The target was a bacterial DUF4180 domain-containing protein, and the site was a mostly helical patch with aromatic, small and charged residues side by side. Target sequence: MSTERHDPDRVLHLDPAGPLVSTSDDTSDLIGDAWANARDTVAVPVARLDPRFFDLASGFAGAVAQKFVNYRIRLAVVGDVTAYESASRAFRDWVRESNRGDHVWFVADEAALAERLRG

The binder was a nanobody (VHH), with this starting sequence: QVQLVESGGGLVQPGGSLRLSCAASGRTSDLNNILILAWFRQAPGQGLEAVATILIEDGGTYYADSVKGRFTISRDNSKNTLYLQMNSLRAEDTAVYYCAALVDGGSGTIYWGQGTLVTVSS

The two are predicted to dock like this:
Amino acid sequence: MSTERHDPDRVLHLDPAGPLVSTSDDTSDLIGDAWANARDTVAVPVARLDPRFFDLASGFAGAVAQKFVNYRIRLAVVGDVTAYESASRAFRDWVRESNRGDHVWFVADEAALAERLRG
Amino acid sequence: QVQLVESGGGLVQPGGSLRLSCAASGRTSDLNNILILAWFRQAPGQGLEAVATILIEDGGTYYADSVKGRFTISRDNSKNTLYLQMNSLRAEDTAVYYCAALVDGGSGTIYWGQGTLVTVSS
């Protein structure tokens, strides 16, 4: 019987109770922290994201996602985004297309993230 | 191909200051594709610790909590030299300091310098 692994050791997990990720400097800080500590993924709870992230017309989500891709760090958005998907076909399509790749992931919770990282 | 050479290490008393330099050289295409420059350090018998990073595209910086407010990472406009200004030095800052560069080349290649020794002792 193999020991079950719940969290990969290469993920920087943001505390849901922390401040919003709302500026370019906030994004840079996360990427620098992840890279410096040999993390290839940053797990960001929905509660930690500036609401502009979920309004694609703002450009914020695109800017954040592109920076993570440029620096070789995966962005994992953790939490329930179904209300945003229901309100916007563009956002729903973006979630679906992102989840088909390896650069930006939308997962329901930390357990789902851990399961996806395993395989 | 990138080569990194650190300099500026030495012996200093607690509370003193040092400025480290890291000269980057090599193929122009590799130098133009540097994504991240960073300083790491390793104290005797300890693991490698990230000290500070700078993201080249937008200039964003990150500092380890142990050095925040005391150390400043920077680079010149030519993008060929990285600096670490170390102020208010403490005995626990004693380490070999390494310059590192992440270069965009498919899966990303990290280049390391040979290190420069900083000793903080009274």
């Amino acid at each position: 019987m193999s020991t079950e692994r719940h969290d990969p050791d290469r993920v920087l997990h943001l505390d849901p109770a922390g401040p919003l990720v709302s500026t370019s400097d906030d994004t840079s800080d996360l990427i620098g922290d992840a890279w410096a500590n040999a993390r290839d993924t940053v797990a960001v709870p929905v509660a930690r994201l500036d609401p502009r992230f979920f309004d694609l017309a703002s450009g914020f989500a695109g800017a954040v996602a592109q920076k993570f891709v440029n620096y070789r760090i995966r962005l994992a958005v953790v939490g329930d985004v179904t209300a945003y998907e229901s309100a916007s076909r563009a956002f729903r399509d973006w979630v679906r297309e992102s989840n088909r790749g390896d650069h930006v992931w939308f997962v329901a919770d930390e357990a789902a993230l851990a399961e996806r990282l395993r395989g | 191909q990138v080569q990194l050479v650190e300099s500026g290490g030495g012996l200093v008393q607690p509370g003193g200051s040092l400025r480290l330099s890291c000269a980057a050289s090599g193929r122009t295409s590799d130098l133009n594709n540097i994504l991240i420059l960073a300083w790491f350090r390793q104290a005797p018998g300890q693991g490698l610790e990230a000290v500070a990073t700078i993201l080249i595209e937008d200039g964003g910086t990150y500092y380890a909590d142990s050095v925040k407010g005391r150390f400043t990472i920077s680079r010149d406009n030519s993008k060929n030299t990285l600096y670490l200004q170390m102020n208010s030095l403490r005995a626990e800052d004693t380490a070999v300091y390494y310059c590192a560069a992440l270069v965009d080349g498919g899966s990303g290649t990290i280049y390391w310098g040979q290190g420069t020794l900083v000793t903080v002792s009274s």

Every structure and binding outcome below was computed, not measured. Numbering is sequential along each chain rather than by an antibody scheme.

In the starting model, binder Ile36, Ala38, Phe40, Thr53, Leu102 and Ile110 surrounded target Trp35, while binder Leu35, Ile36 and Leu55 lay against target Tyr71. CDR2 covered the target's helical stretch from Ser28 to Ala36, and binder Asp58 and Asp104 formed salt bridges with target Lys67 and Arg72, respectively. Each candidate was made from, and compared with, the best design so far, called the reference.

When p.Gly108Lys was introduced into CDR3, predicted binding was essentially unchanged. The glycine had only grazed target Arg72, whereas the lysine lay against it and hydrogen-bonded to its backbone. Binder Ile56 gained a backbone hydrogen bond to target Tyr71, but binder Gly106 lost its own to Arg72. The gains and losses may have cancelled, and the substitution was not kept.

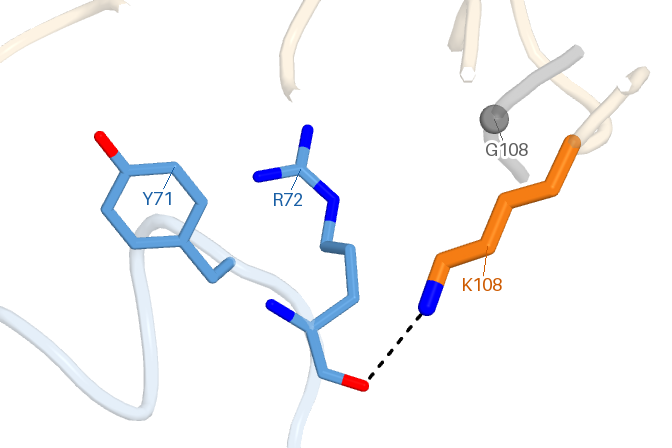
The p.Gly108Lys substitution beside target Tyr71 and Arg72, with the old residue gray, the new one orange and target residues blue. Only one of the repeated predictions is pictured each time, with dashes for its possible hydrogen bonds; the discussion ignores those that don't recur across predictions.

With p.Leu55Phe in CDR2, the predicted affinity fell. Leucine had fitted against target Ser28, Ile31 and Tyr71, and the candidate could not be placed reliably on the target. A rigid ring may have been too bulky for that space.

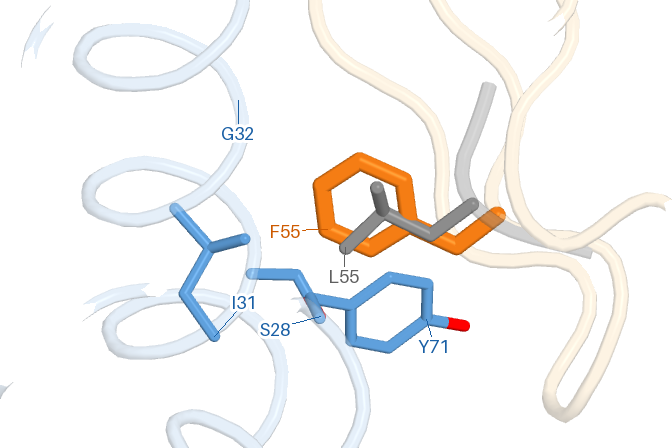
Binder p.Leu55Phe with target Ser28, Ile31, Gly32 and Tyr71.

For p.Tyr62Thr, also in CDR2, computed binding moved downward. The tyrosine had covered target Gly32, Asp33 and Ala36, where small side chains left a flat helix face suited to a ring. No dependable pose emerged, but threonine was probably too short to cover it.

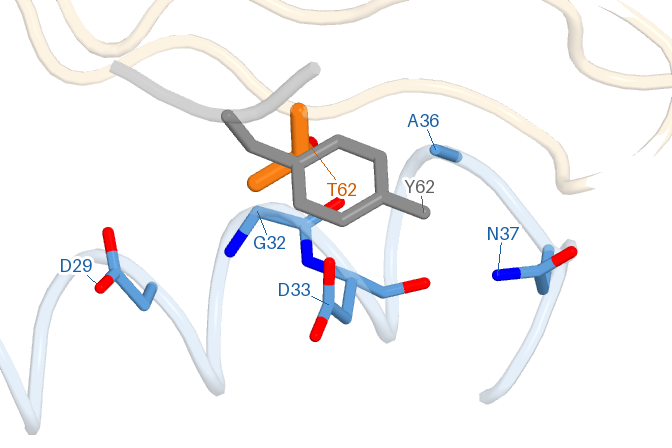
Binder p.Tyr62Thr with target Asp29, Gly32, Asp33 and Ala36.

The modeling suggested that p.Tyr62Ile loosened binding relative to the reference. This candidate also lacked a trustworthy pose. Hydrophobicity alone apparently could not replace the tyrosine over target Gly32, Asp33 and Ala36.

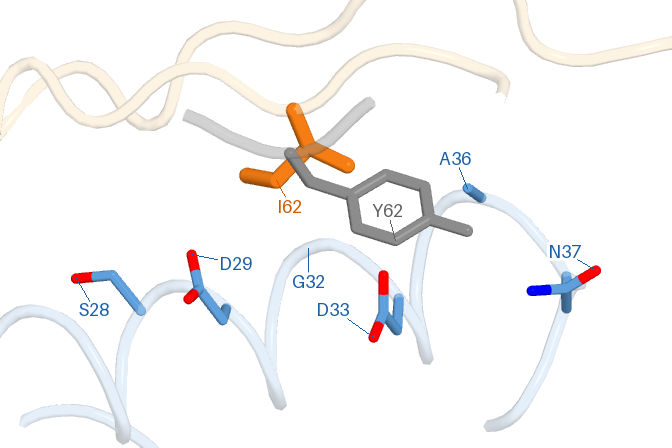
Binder p.Tyr62Ile with target Asp29, Gly32, Asp33 and Ala36.

When p.Ile110Val was introduced into CDR3, predicted binding improved greatly. Valine, one carbon smaller, kept the contact with target Trp35. Elsewhere, binder Phe40 reached target Ala36 and binder Thr53 reached target Gly32, so the trim may have let the nanobody settle closer to the helix. This candidate became the reference.

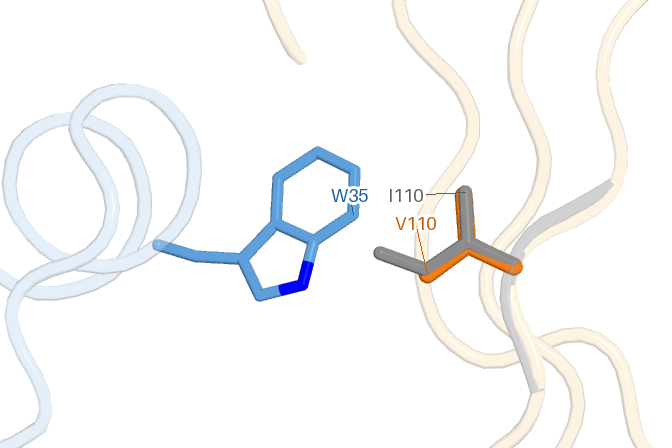
Binder p.Ile110Val with target Trp35, the old binder laid onto the new pose.

With p.Leu55Gln, the expected affinity stayed about where it was. Glutamine retained leucine's contacts with target Ser28 and Tyr71 and hydrogen-bonded to the serine's side chain and backbone. It gave up target Ile31, however, and binder Thr53 left target Gly32. The polar bonds seemed only to offset the lost packing, and leucine stayed.

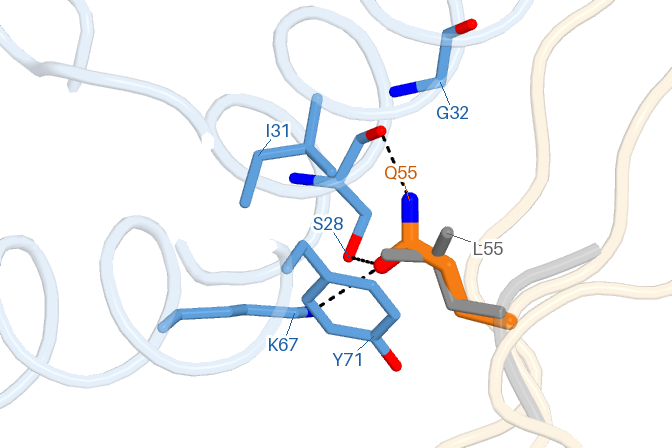
Binder p.Leu55Gln with target Ser28, Ile31, Gly32, Lys67 and Tyr71.

For p.Tyr62Phe, the direction of predicted binding was sharply downward. The ring still covered target Gly32, Asp33 and Ala36, but no longer reached Asp29, which the tyrosine touched in the current reference. Binder Phe40 and Thr53 also lost their contacts with target Ala36 and Gly32. Only a hydroxyl had been removed, which suggested that it helped seat the binder on this helix.

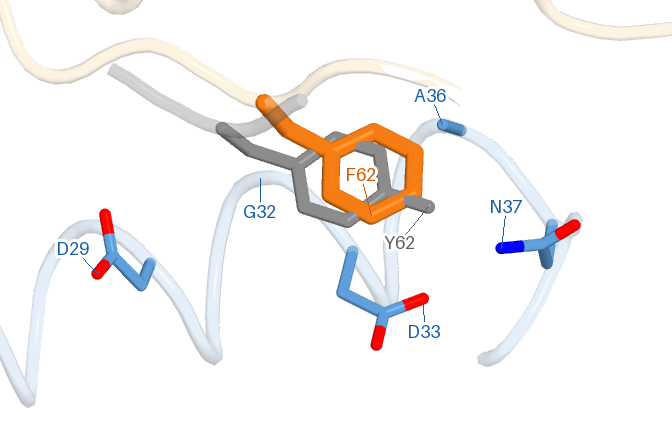
Binder p.Tyr62Phe with target Asp29, Gly32, Asp33 and Ala36.

The modeling indicated that p.Ile36His, in CDR1, loosened binding greatly. Isoleucine had bridged target Trp35 and Tyr71, and the histidine candidate had no reliable placement. A polar ring was probably a poor match for that hydrophobic spot, where its nitrogens might have lacked hydrogen-bond partners.

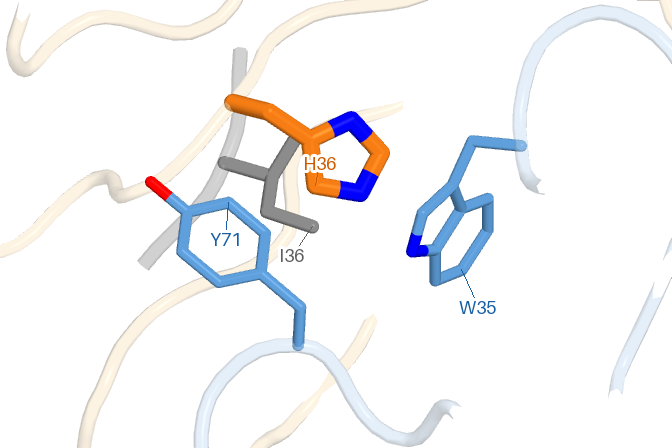
Binder p.Ile36His with target Trp35 and Tyr71.

When p.Leu55Trp was introduced, predicted binding was much weakened. The model gave no credible arrangement to inspect. The likeliest reading was that an indole could not fit where leucine had met target Ser28, Ile31 and Tyr71.

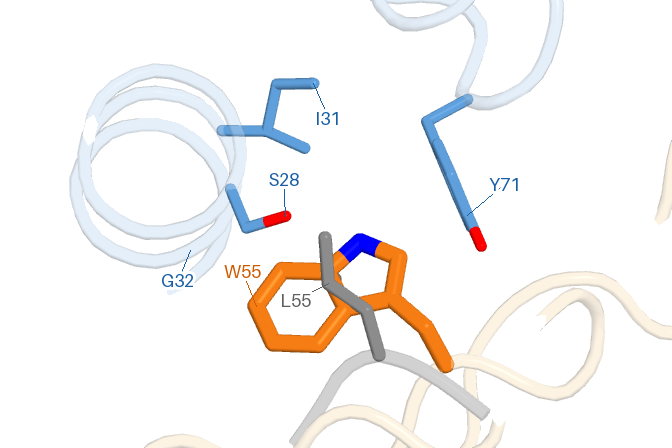
Binder p.Leu55Trp with target Ser28, Ile31, Gly32 and Tyr71.

With p.Leu55Phe, this time in the reference carrying Val110, the computed affinity fell steeply, and the pose was again uncertain. Taken with the glutamine and tryptophan results, this implied that the space between target Ser28 and Tyr71 tolerated polarity better than aromatic bulk.

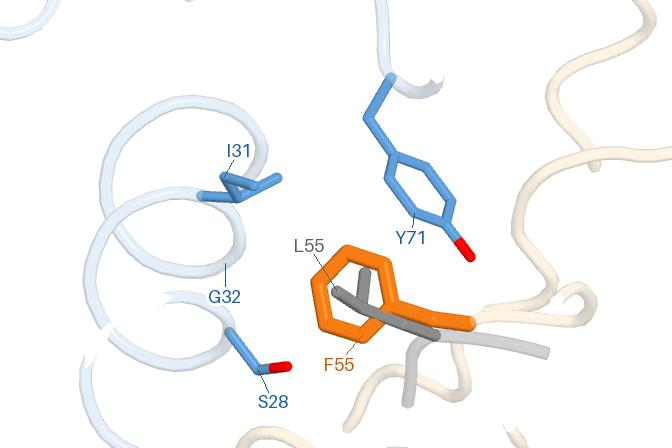
Binder p.Leu55Phe beside target Ser28, Ile31, Gly32 and Tyr71.

For p.Val110Tyr, predicted binding went far downward. Valine had rested against target Trp35, while the tyrosine candidate could not be positioned with any certainty. Since valine had also outranked isoleucine, limited room was a plausible explanation.

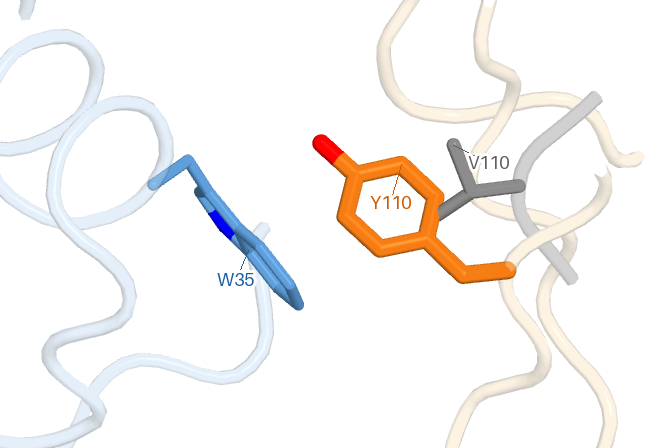
Binder p.Val110Tyr with target Trp35.

The modeled complex suggested that p.Glu57Tyr, in CDR2, made binding much looser. The position kept its backbone hydrogen bond to target Tyr71, the new ring leaned on that residue, and binder Asp58 gained a backbone hydrogen bond to it. Only the contact between binder Thr53 and target Gly32 disappeared, so the contacts did not explain so large a drop. Removing a negative charge near target Lys67 may have contributed.

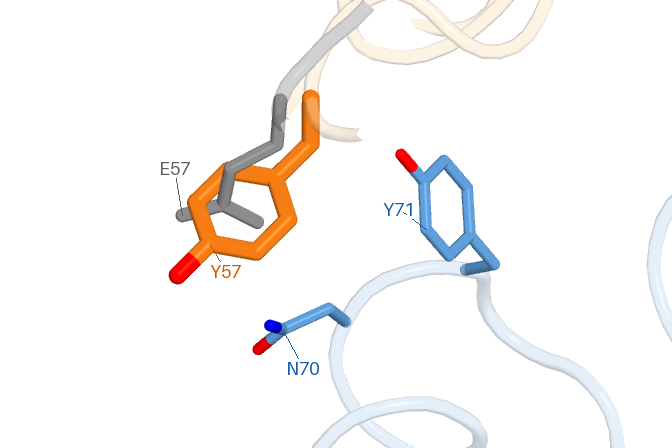
Binder p.Glu57Tyr with target Asn70 and Tyr71.

When p.Asp58Thr was introduced at the next CDR2 position, predicted binding improved. Aspartate had formed a salt bridge with target Lys67, whereas threonine merely brushed target Asp25 and Ser28. The pose shifted, bringing binder framework residue Ala50 against target Asn37 and Ala38 and moving binder Thr53 from target Gly32 to Ala36. Binder Ala38 lost touch with target Trp35, as did binder Phe40 with target Ala36. The benefit may have come from this reseating, or from removing a charge near the acidic target Asp25. This candidate became the reference.

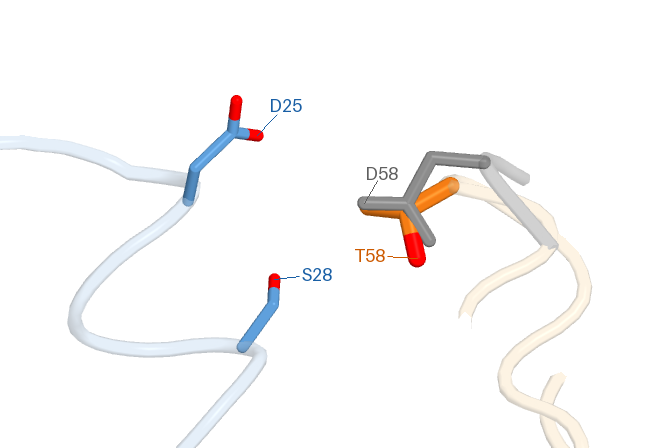
Binder p.Asp58Thr with target Asp25 and Ser28, the old binder laid onto the new pose.

With p.Ile36Leu, the predicted affinity rose. Both isomers touched target Trp35 and Tyr71, so the contacts alone did not account for the gain. Leucine branches farther from the backbone and perhaps fitted the two rings more comfortably. The substitution was carried forward.

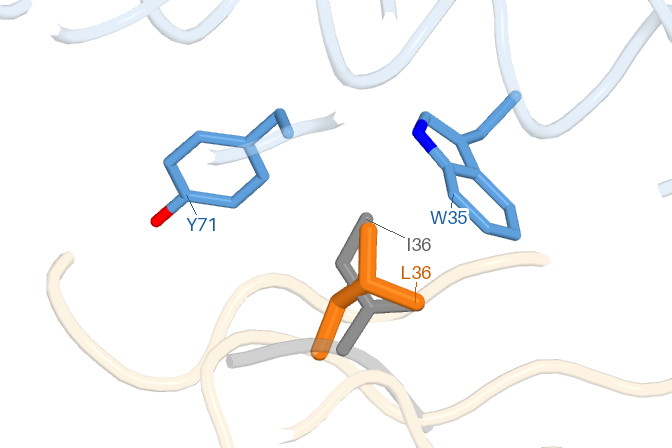
Binder p.Ile36Leu with target Trp35 and Tyr71.

For p.Leu36Asp, computed binding turned sharply downward. Leucine had contacted target Trp35 and Tyr71, and no convincing pose was found with aspartate. A short, charged side chain would presumably have lost that packing and been costly to bury, and the reference kept its leucine.

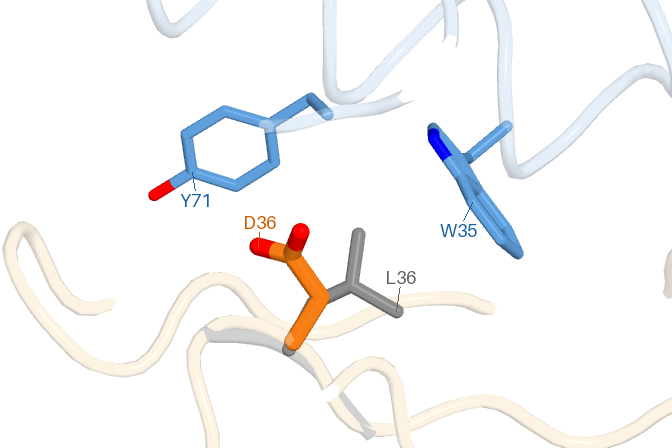
Binder p.Leu36Asp with target Trp35 and Tyr71, the candidate laid onto the earlier design's pose.

The top-ranked design of the series was p.Ile36Leu/p.Asp58Thr/p.Ile110Val, which had a confidently modeled interface and was predicted to bind far better than the start. Its sequence: QVQLVESGGGLVQPGGSLRLSCAASGRTSDLNNILLLAWFRQAPGQGLEAVATILIETGGTYYADSVKGRFTISRDNSKNTLYLQMNSLRAEDTAVYYCAALVDGGSGTVYWGQGTLVTVSS

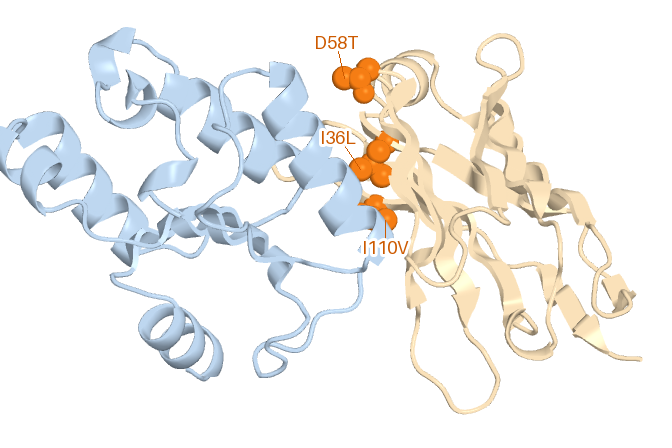
The whole final complex, with the target pale blue, the binder pale orange and the side chains that differ from the start as orange spheres.

Overall, the predictions favored medium-sized aliphatic side chains around target Trp35 and Tyr71. In the final model, binder Leu36 and Leu102 touched both rings, with binder Phe40 and Thr53 on Trp35 and binder Leu35 and Leu55 on Tyr71. Leucine ranked best of the residues tried at binder position 36, and glutamine did about as well as leucine at 55. Position 110 favored the compact valine, which ended up against target Arg72.

Among the binder's polar positions, the predictions favored tyrosine at 62, its ring over target Gly32 and Asp33 and its hydroxyl bonded to target Asp29 in the final model. They also favored glutamate at 57, by then paired with target Lys67, next to a neutral threonine at 58. The choices to avoid in the binder were aromatic bulk at 55 or 110, histidine or aspartate at 36, tyrosine at 57, and replacements for Tyr62 that gave up its ring or even just its hydroxyl.